Scientist: The target is a FAS1-like dehydratase domain-containing protein from bacterium TMED217.

Target sequence: MLNRNLIGKVYKPLTFKITGQRLKIFAKATGQTDPIYFDHEAAIMQGHKGIMCPPTFLIVVGMEQKKPFQFLEDLEIKIERILHAGQEFNYEEIVYEGDKLVMETKIIDMYDKKEGALQFCVLQTKFKNQNSIHVATLENTIVVR

Starting minibinder: MSKEIFVSLPADPLTKDVVTVPVKDPDDDDEVRVVVKDPRGRPVTVTVYKDGRIKIEFDTDGL

Colleague: The structures here are all predicted, and every judgment about binding comes from calculations on their interfaces, not from measurement.

Scientist: What happens with L14T, I56L and D61P in the binder?

Colleague: They are predicted to weaken binding greatly, leaving no reliable pose. Originally, Leu14 contacts target Ile79 and Glu80, Ile56 pairs with target Gln87, and Asp61's backbone hydrogen-bonds to target Lys114. Proline might distort that loop, but the effects cannot be separated.

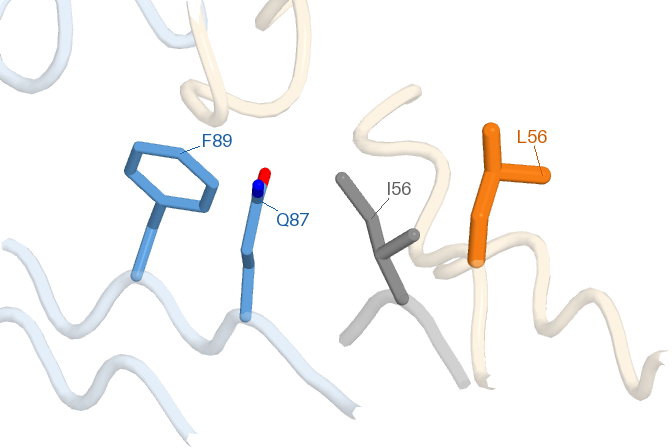
I56L overlaid on the earlier pose near target Gln87 and Phe89, with the old side chain gray, the new orange and target residues blue. Each close-up shows one of several predicted models, with close polar atoms joined by dashes; a bond that most other predictions lack is treated as absent in the text.

Scientist: And E4D, F6E and S8V, in the first strand?

Colleague: The calculation strongly disfavors them and cannot place the binder confidently. In the starting design, Glu4 has no lasting contact, Phe6 rests against target Gly31 and Gln32, and Ser8 meets target Phe26 and Thr30. Replacing an aromatic ring with a charge may be costly here.

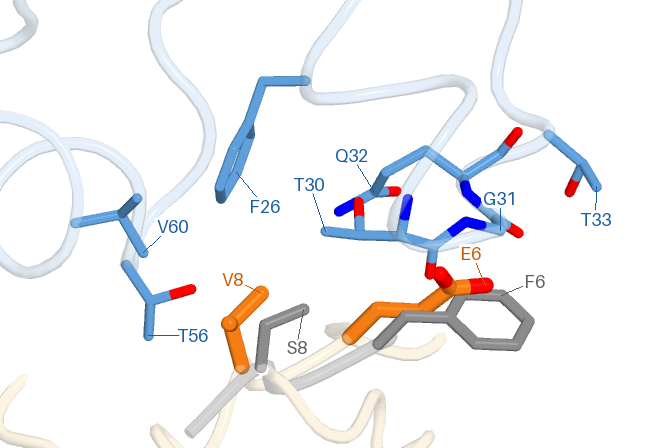
F6E and S8V near target Phe26, Thr30, Gly31, Gln32 and Thr56.

Scientist: How about A11Q with I54V?

Colleague: That pair comes out behind in the prediction. Binder position 11 only grazes target His84 either way. Val54 keeps the backbone hydrogen bond to target Phe89 but loses isoleucine's packing against Phe89 and Thr56, so the shorter side chain may be responsible.

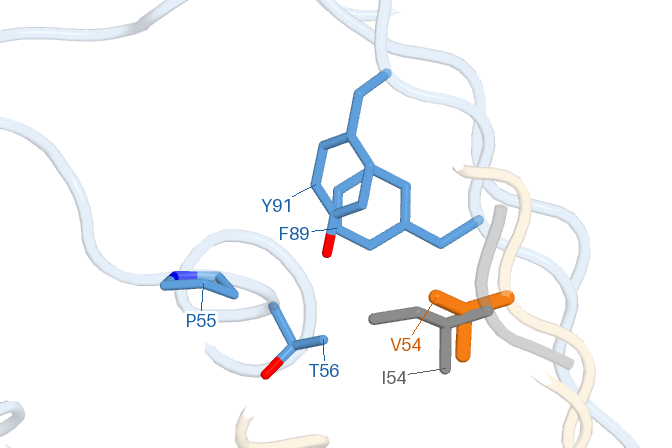
I54V near target Pro55, Thr56, Phe89 and Tyr91.

Scientist: What do F6G and F58I do?

Colleague: This is expected to be a much weaker binder. Gly6 gives up the contacts with target Gly31 and Gln32, bonding through its backbone to target Thr56 instead. Ile58 still pairs with target Ala85 but no longer reaches Gly86 or Gln87. Removing both rings probably leaves too much surface uncovered.

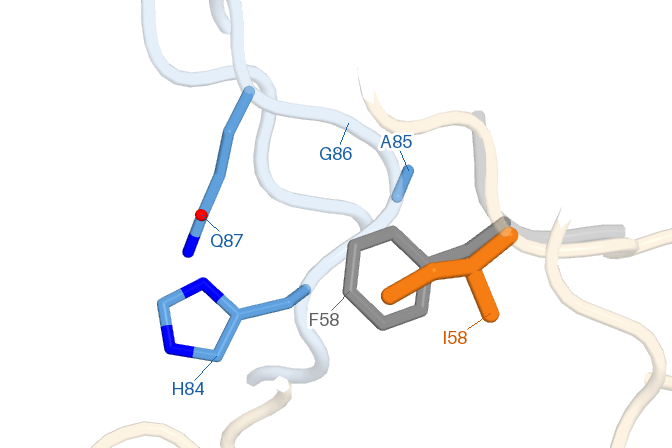
F58I beside target His84, Ala85, Gly86 and Gln87.

Scientist: Suppose we take F6S, R42S and L63F.

Colleague: The set is predicted to be very harmful, and no dependable pose emerges. It removes the Phe6 ring and Arg42, which hydrogen-bonds to the backbone of target His84. Phenylalanine might also crowd Leu63's site among target Leu83, Leu118 and Val143.

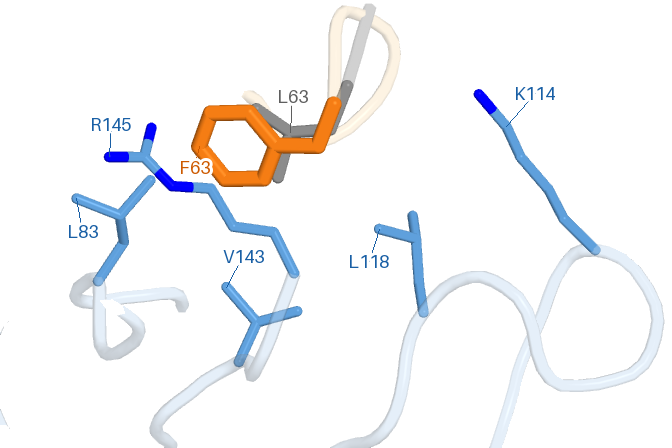
L63F near target Leu83, Lys114, Leu118, Val143 and Arg145.

Scientist: What about L14Q, I54Q and D61Q?

Colleague: Together they are predicted to be harmless, with no clear gain, so the starting design remains the current lead. Gln14 and Gln61 preserve their predecessors' contacts. Gln54 stays paired with target Phe89 and trades contact with Thr56 for packing and a hydrogen bond with Tyr91. Losses elsewhere, including binder Phe6's bond to target Gln32, may offset that.

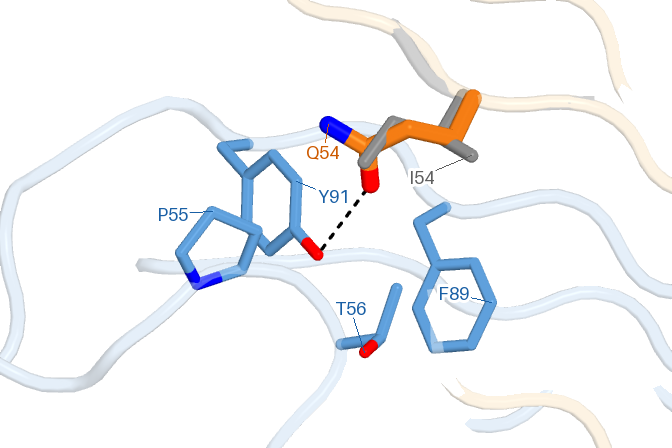
I54Q near target Pro55, Thr56, Phe89 and Tyr91.

Scientist: And S8L, P10L and R40D?

Colleague: They are predicted to strengthen binding, and this becomes the current lead. Leu8 keeps serine's contacts with target Phe26 and Thr30 and its backbone bond to Thr56. Leu10, like proline, meets target Ile59 and Met63, and now leans against His84. Larger nonpolar side chains plausibly fill this greasy patch better. Asp40 loses contact with target Leu83 but removes a positive charge near target Arg145. Any of these could contribute.

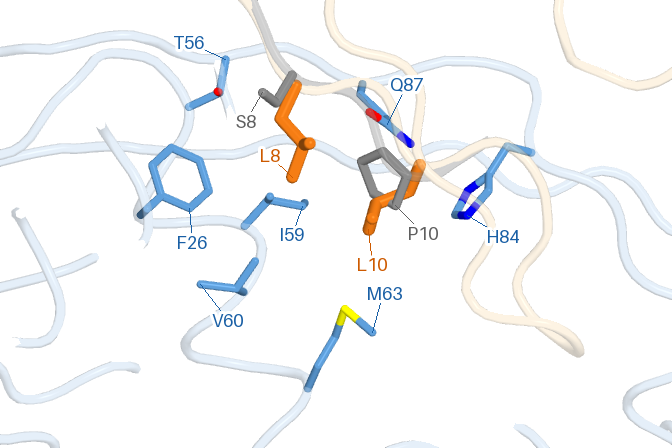
P10L and S8L near target Phe26, Thr56, Ile59, Met63, His84 and Gln87.

Scientist: On that background, what do V7A, D12S and P13A do?

Colleague: The design falls far behind in the prediction, and its pose shifts. Ala7 loses valine's contact with target Thr56, and Ala13 loses proline's with target Ile82 and His84. Position 12 moves from the edge of target His84 to Thr30. The trimmed side chains may have helped hold the strand in place.

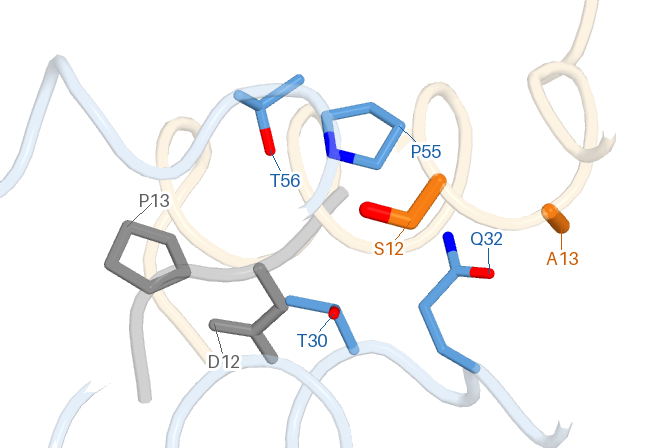
P13A and D12S, with the old binder overlaid on the new pose, near target Thr30, Gln32, Pro55 and Thr56.

Scientist: How do I5L and F6Q fare?

Colleague: The calculation disfavors them. Leu5 still brushes target Pro55 but loses a faint contact with Gln32. Gln6 covers target Thr30, Gly31 and Gln32 as phenylalanine does, and adds a backbone hydrogen bond to Gln32. These contacts don't explain the decline.

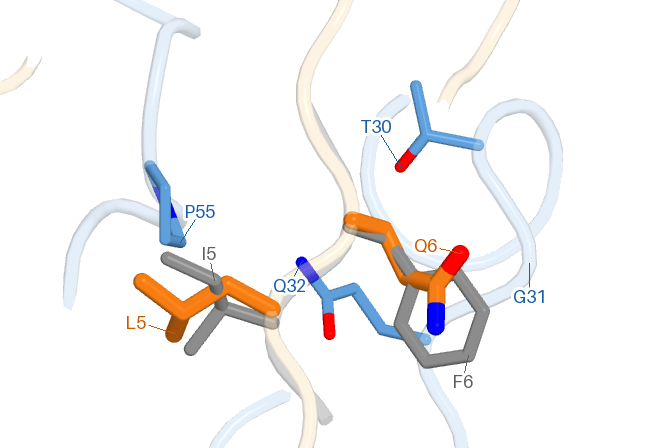
F6Q and I5L near target Thr30, Gly31, Gln32 and Pro55.

Scientist: What of F6V, R42Y and K55E?

Colleague: They are predicted to weaken binding. Val6 misses target Gly31, Tyr42 loses arginine's light contact with target Leu83, and binder Leu8 loses its backbone bond to target Thr56. Glu55 lies against target Glu88 as lysine did, but now like charges meet, which probably hurts.

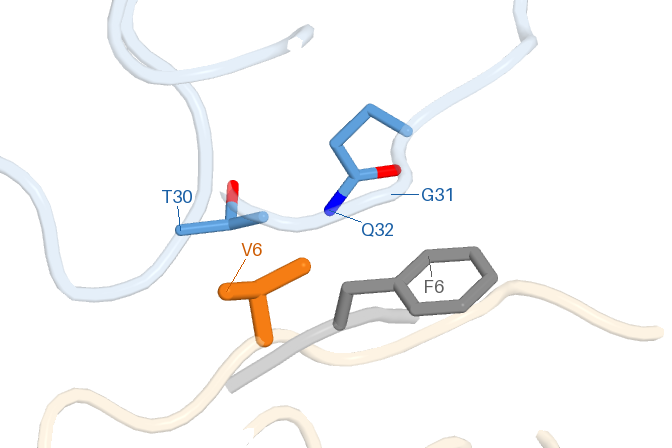
F6V beside target Thr30, Gly31 and Gln32.

Scientist: And F58L with L63Q?

Colleague: A far weaker binder is expected, with no trustworthy pose. In the current lead, Phe58 lies along the target strand from His84 to Gln87, while Leu63 nestles against target Leu83, Leu118 and Val143. Leucine may cover that strand poorly, and polar glutamine seems ill suited to the hydrophobic cluster.

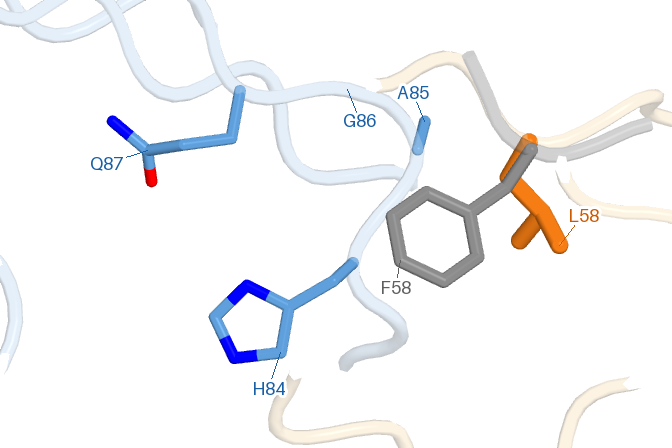
F58L beside target His84, Ala85, Gly86 and Gln87.

Scientist: What happens with K3N, L14I and I54N?

Colleague: The combination is predicted to be harmful. Asn3 loses lysine's salt bridge to target Asp34, Ile14 loses leucine's contact with target Glu80, and binder Leu10 parts from target Ile59. Asn54 retains both pairing and packing with target Phe89, so the cost may lie elsewhere.

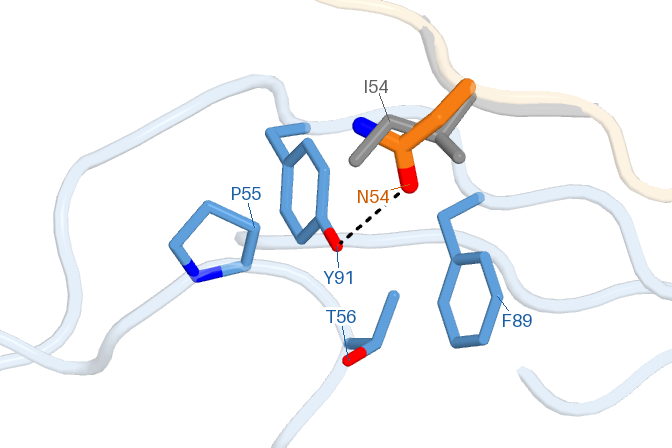
I54N near target Pro55, Thr56, Phe89 and Tyr91.

Scientist: How about A11V and E31K?

Colleague: They come out ahead in the prediction and are carried forward as the current lead. Val11 only skims target His84, as alanine did, and binder position 31 has no lasting target contact before or after. The contacts offer no explanation, though valine's preference for strands might steady the binder.

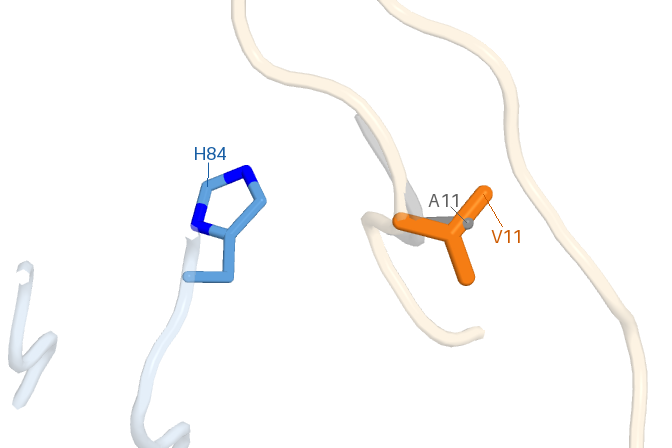
A11V beside target His84.

Scientist: From there, what about I5L, F6Q and D12T?

Colleague: Weaker binding is predicted. Leu5 sits more loosely against target Pro55, while Gln6 keeps phenylalanine's contacts and adds a backbone bond to target Gln32. Thr12 brushes target Ile82, Leu83 and His84, where aspartate grazed only His84. Neighboring binder Pro13 loses its hold on Leu83 and His84, which may matter more.

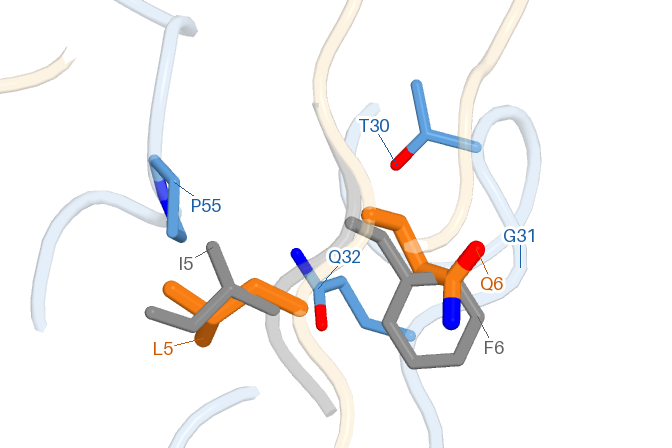
F6Q and I5L near target Thr30, Gly31, Gln32 and Pro55.

Scientist: And F6Q with K3E?

Colleague: Predicted binding is about unchanged, and the current lead stays. In this background neither Lys3 nor Glu3 holds a target contact, and Gln6 covers target Thr30, Gly31 and Gln32 like phenylalanine. This suggests glutamine is tolerated, and that its companion substitutions may account for the other F6Q results.

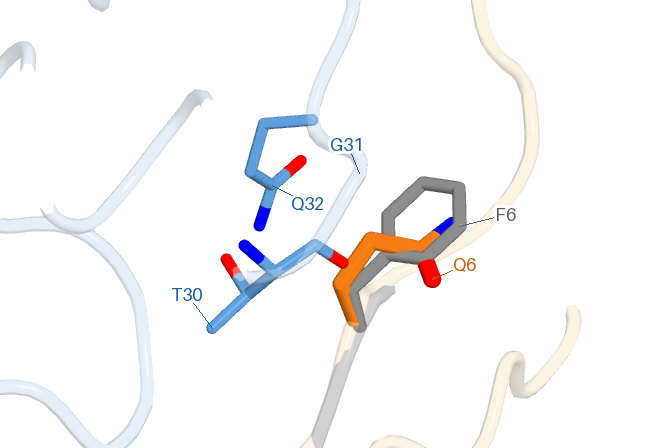
F6Q beside target Thr30, Gly31 and Gln32.

Scientist: What if F6Q comes with L9V and D12T?

Colleague: That design is disfavored by the calculation. Gln6 keeps its contacts and gains the backbone bond to target Gln32, and Val9 grazes target Gln87 as leucine did. Thr12 again skims target Ile82 through His84 while binder Pro13 leaves Leu83 and His84. The repetition points toward D12T, without isolating it.

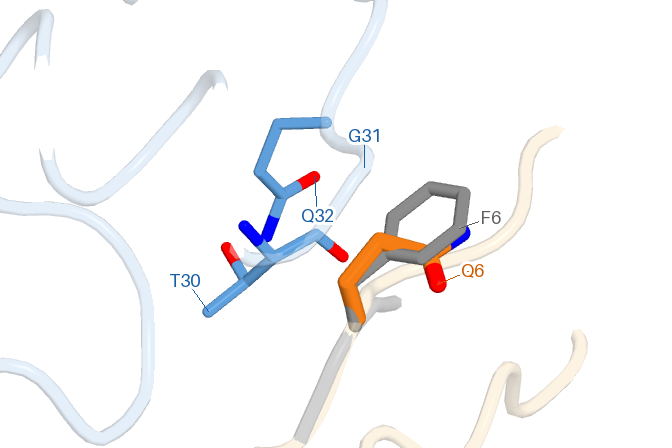
F6Q next to target Thr30, Gly31 and Gln32.

Scientist: And K16Y, I56S and T60N?

Colleague: They are predicted to weaken binding sharply. Tyr16 loses lysine's contact with target Met63, and Asn60 loses threonine's with target Phe120. Ser56 gives up both packing and backbone pairing with target Gln87, merely brushing Ala85. Disrupted strand pairing is a likely contributor.

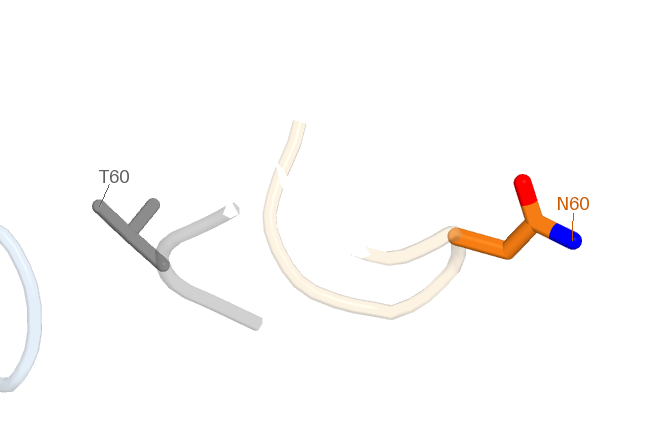
T60N, with the old binder overlaid on the new pose and no target residue close enough to draw.

Scientist: Which design is best overall?

Colleague: The one carrying S8L, P10L, A11V, E31K and R40D. It has a confidently predicted interface and is expected to bind far more strongly than the start.

Final sequence: MSKEIFVLLLVDPLTKDVVTVPVKDPDDDDKVRVVVKDPDGRPVTVTVYKDGRIKIEFDTDGL

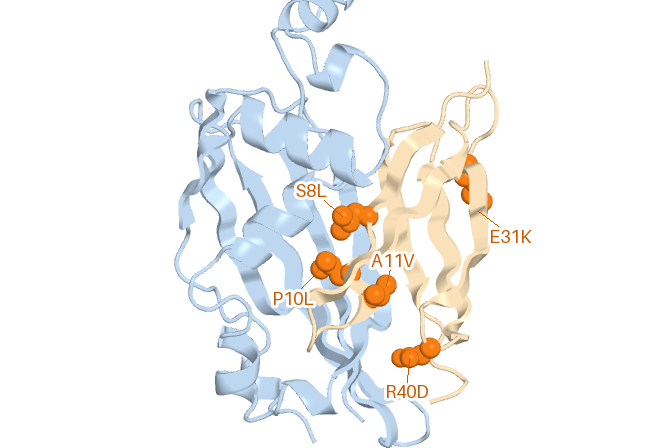
The final complex, with the target pale blue, the binder pale orange and side chains that differ from the start as orange spheres.

Scientist: So what does this target want from a binder?

Colleague: The predictions favor a strand that pairs with the target's own: binder Ile54, Ile56 and Phe58 make backbone hydrogen bonds to target Phe89, Gln87 and Ala85. Position 54 accepts glutamine, whereas every design changing 56 or 58 falls far behind.

They also favor nonpolar coverage, with binder Leu8 against target Phe26, Leu10 against Ile59 and Met63, Pro13 beside Ile82 through His84, and Leu63 against Leu83 and Leu118. Binder position 6 appears to need enough reach to span target Thr30 through Gln32, which phenylalanine or glutamine provides.

The calculations argue against shrinking these side chains, replacing binder Asp12, or putting like charges near target Glu88 or Arg145. Because the substitutions come in groups, each preference for a single position remains an inference.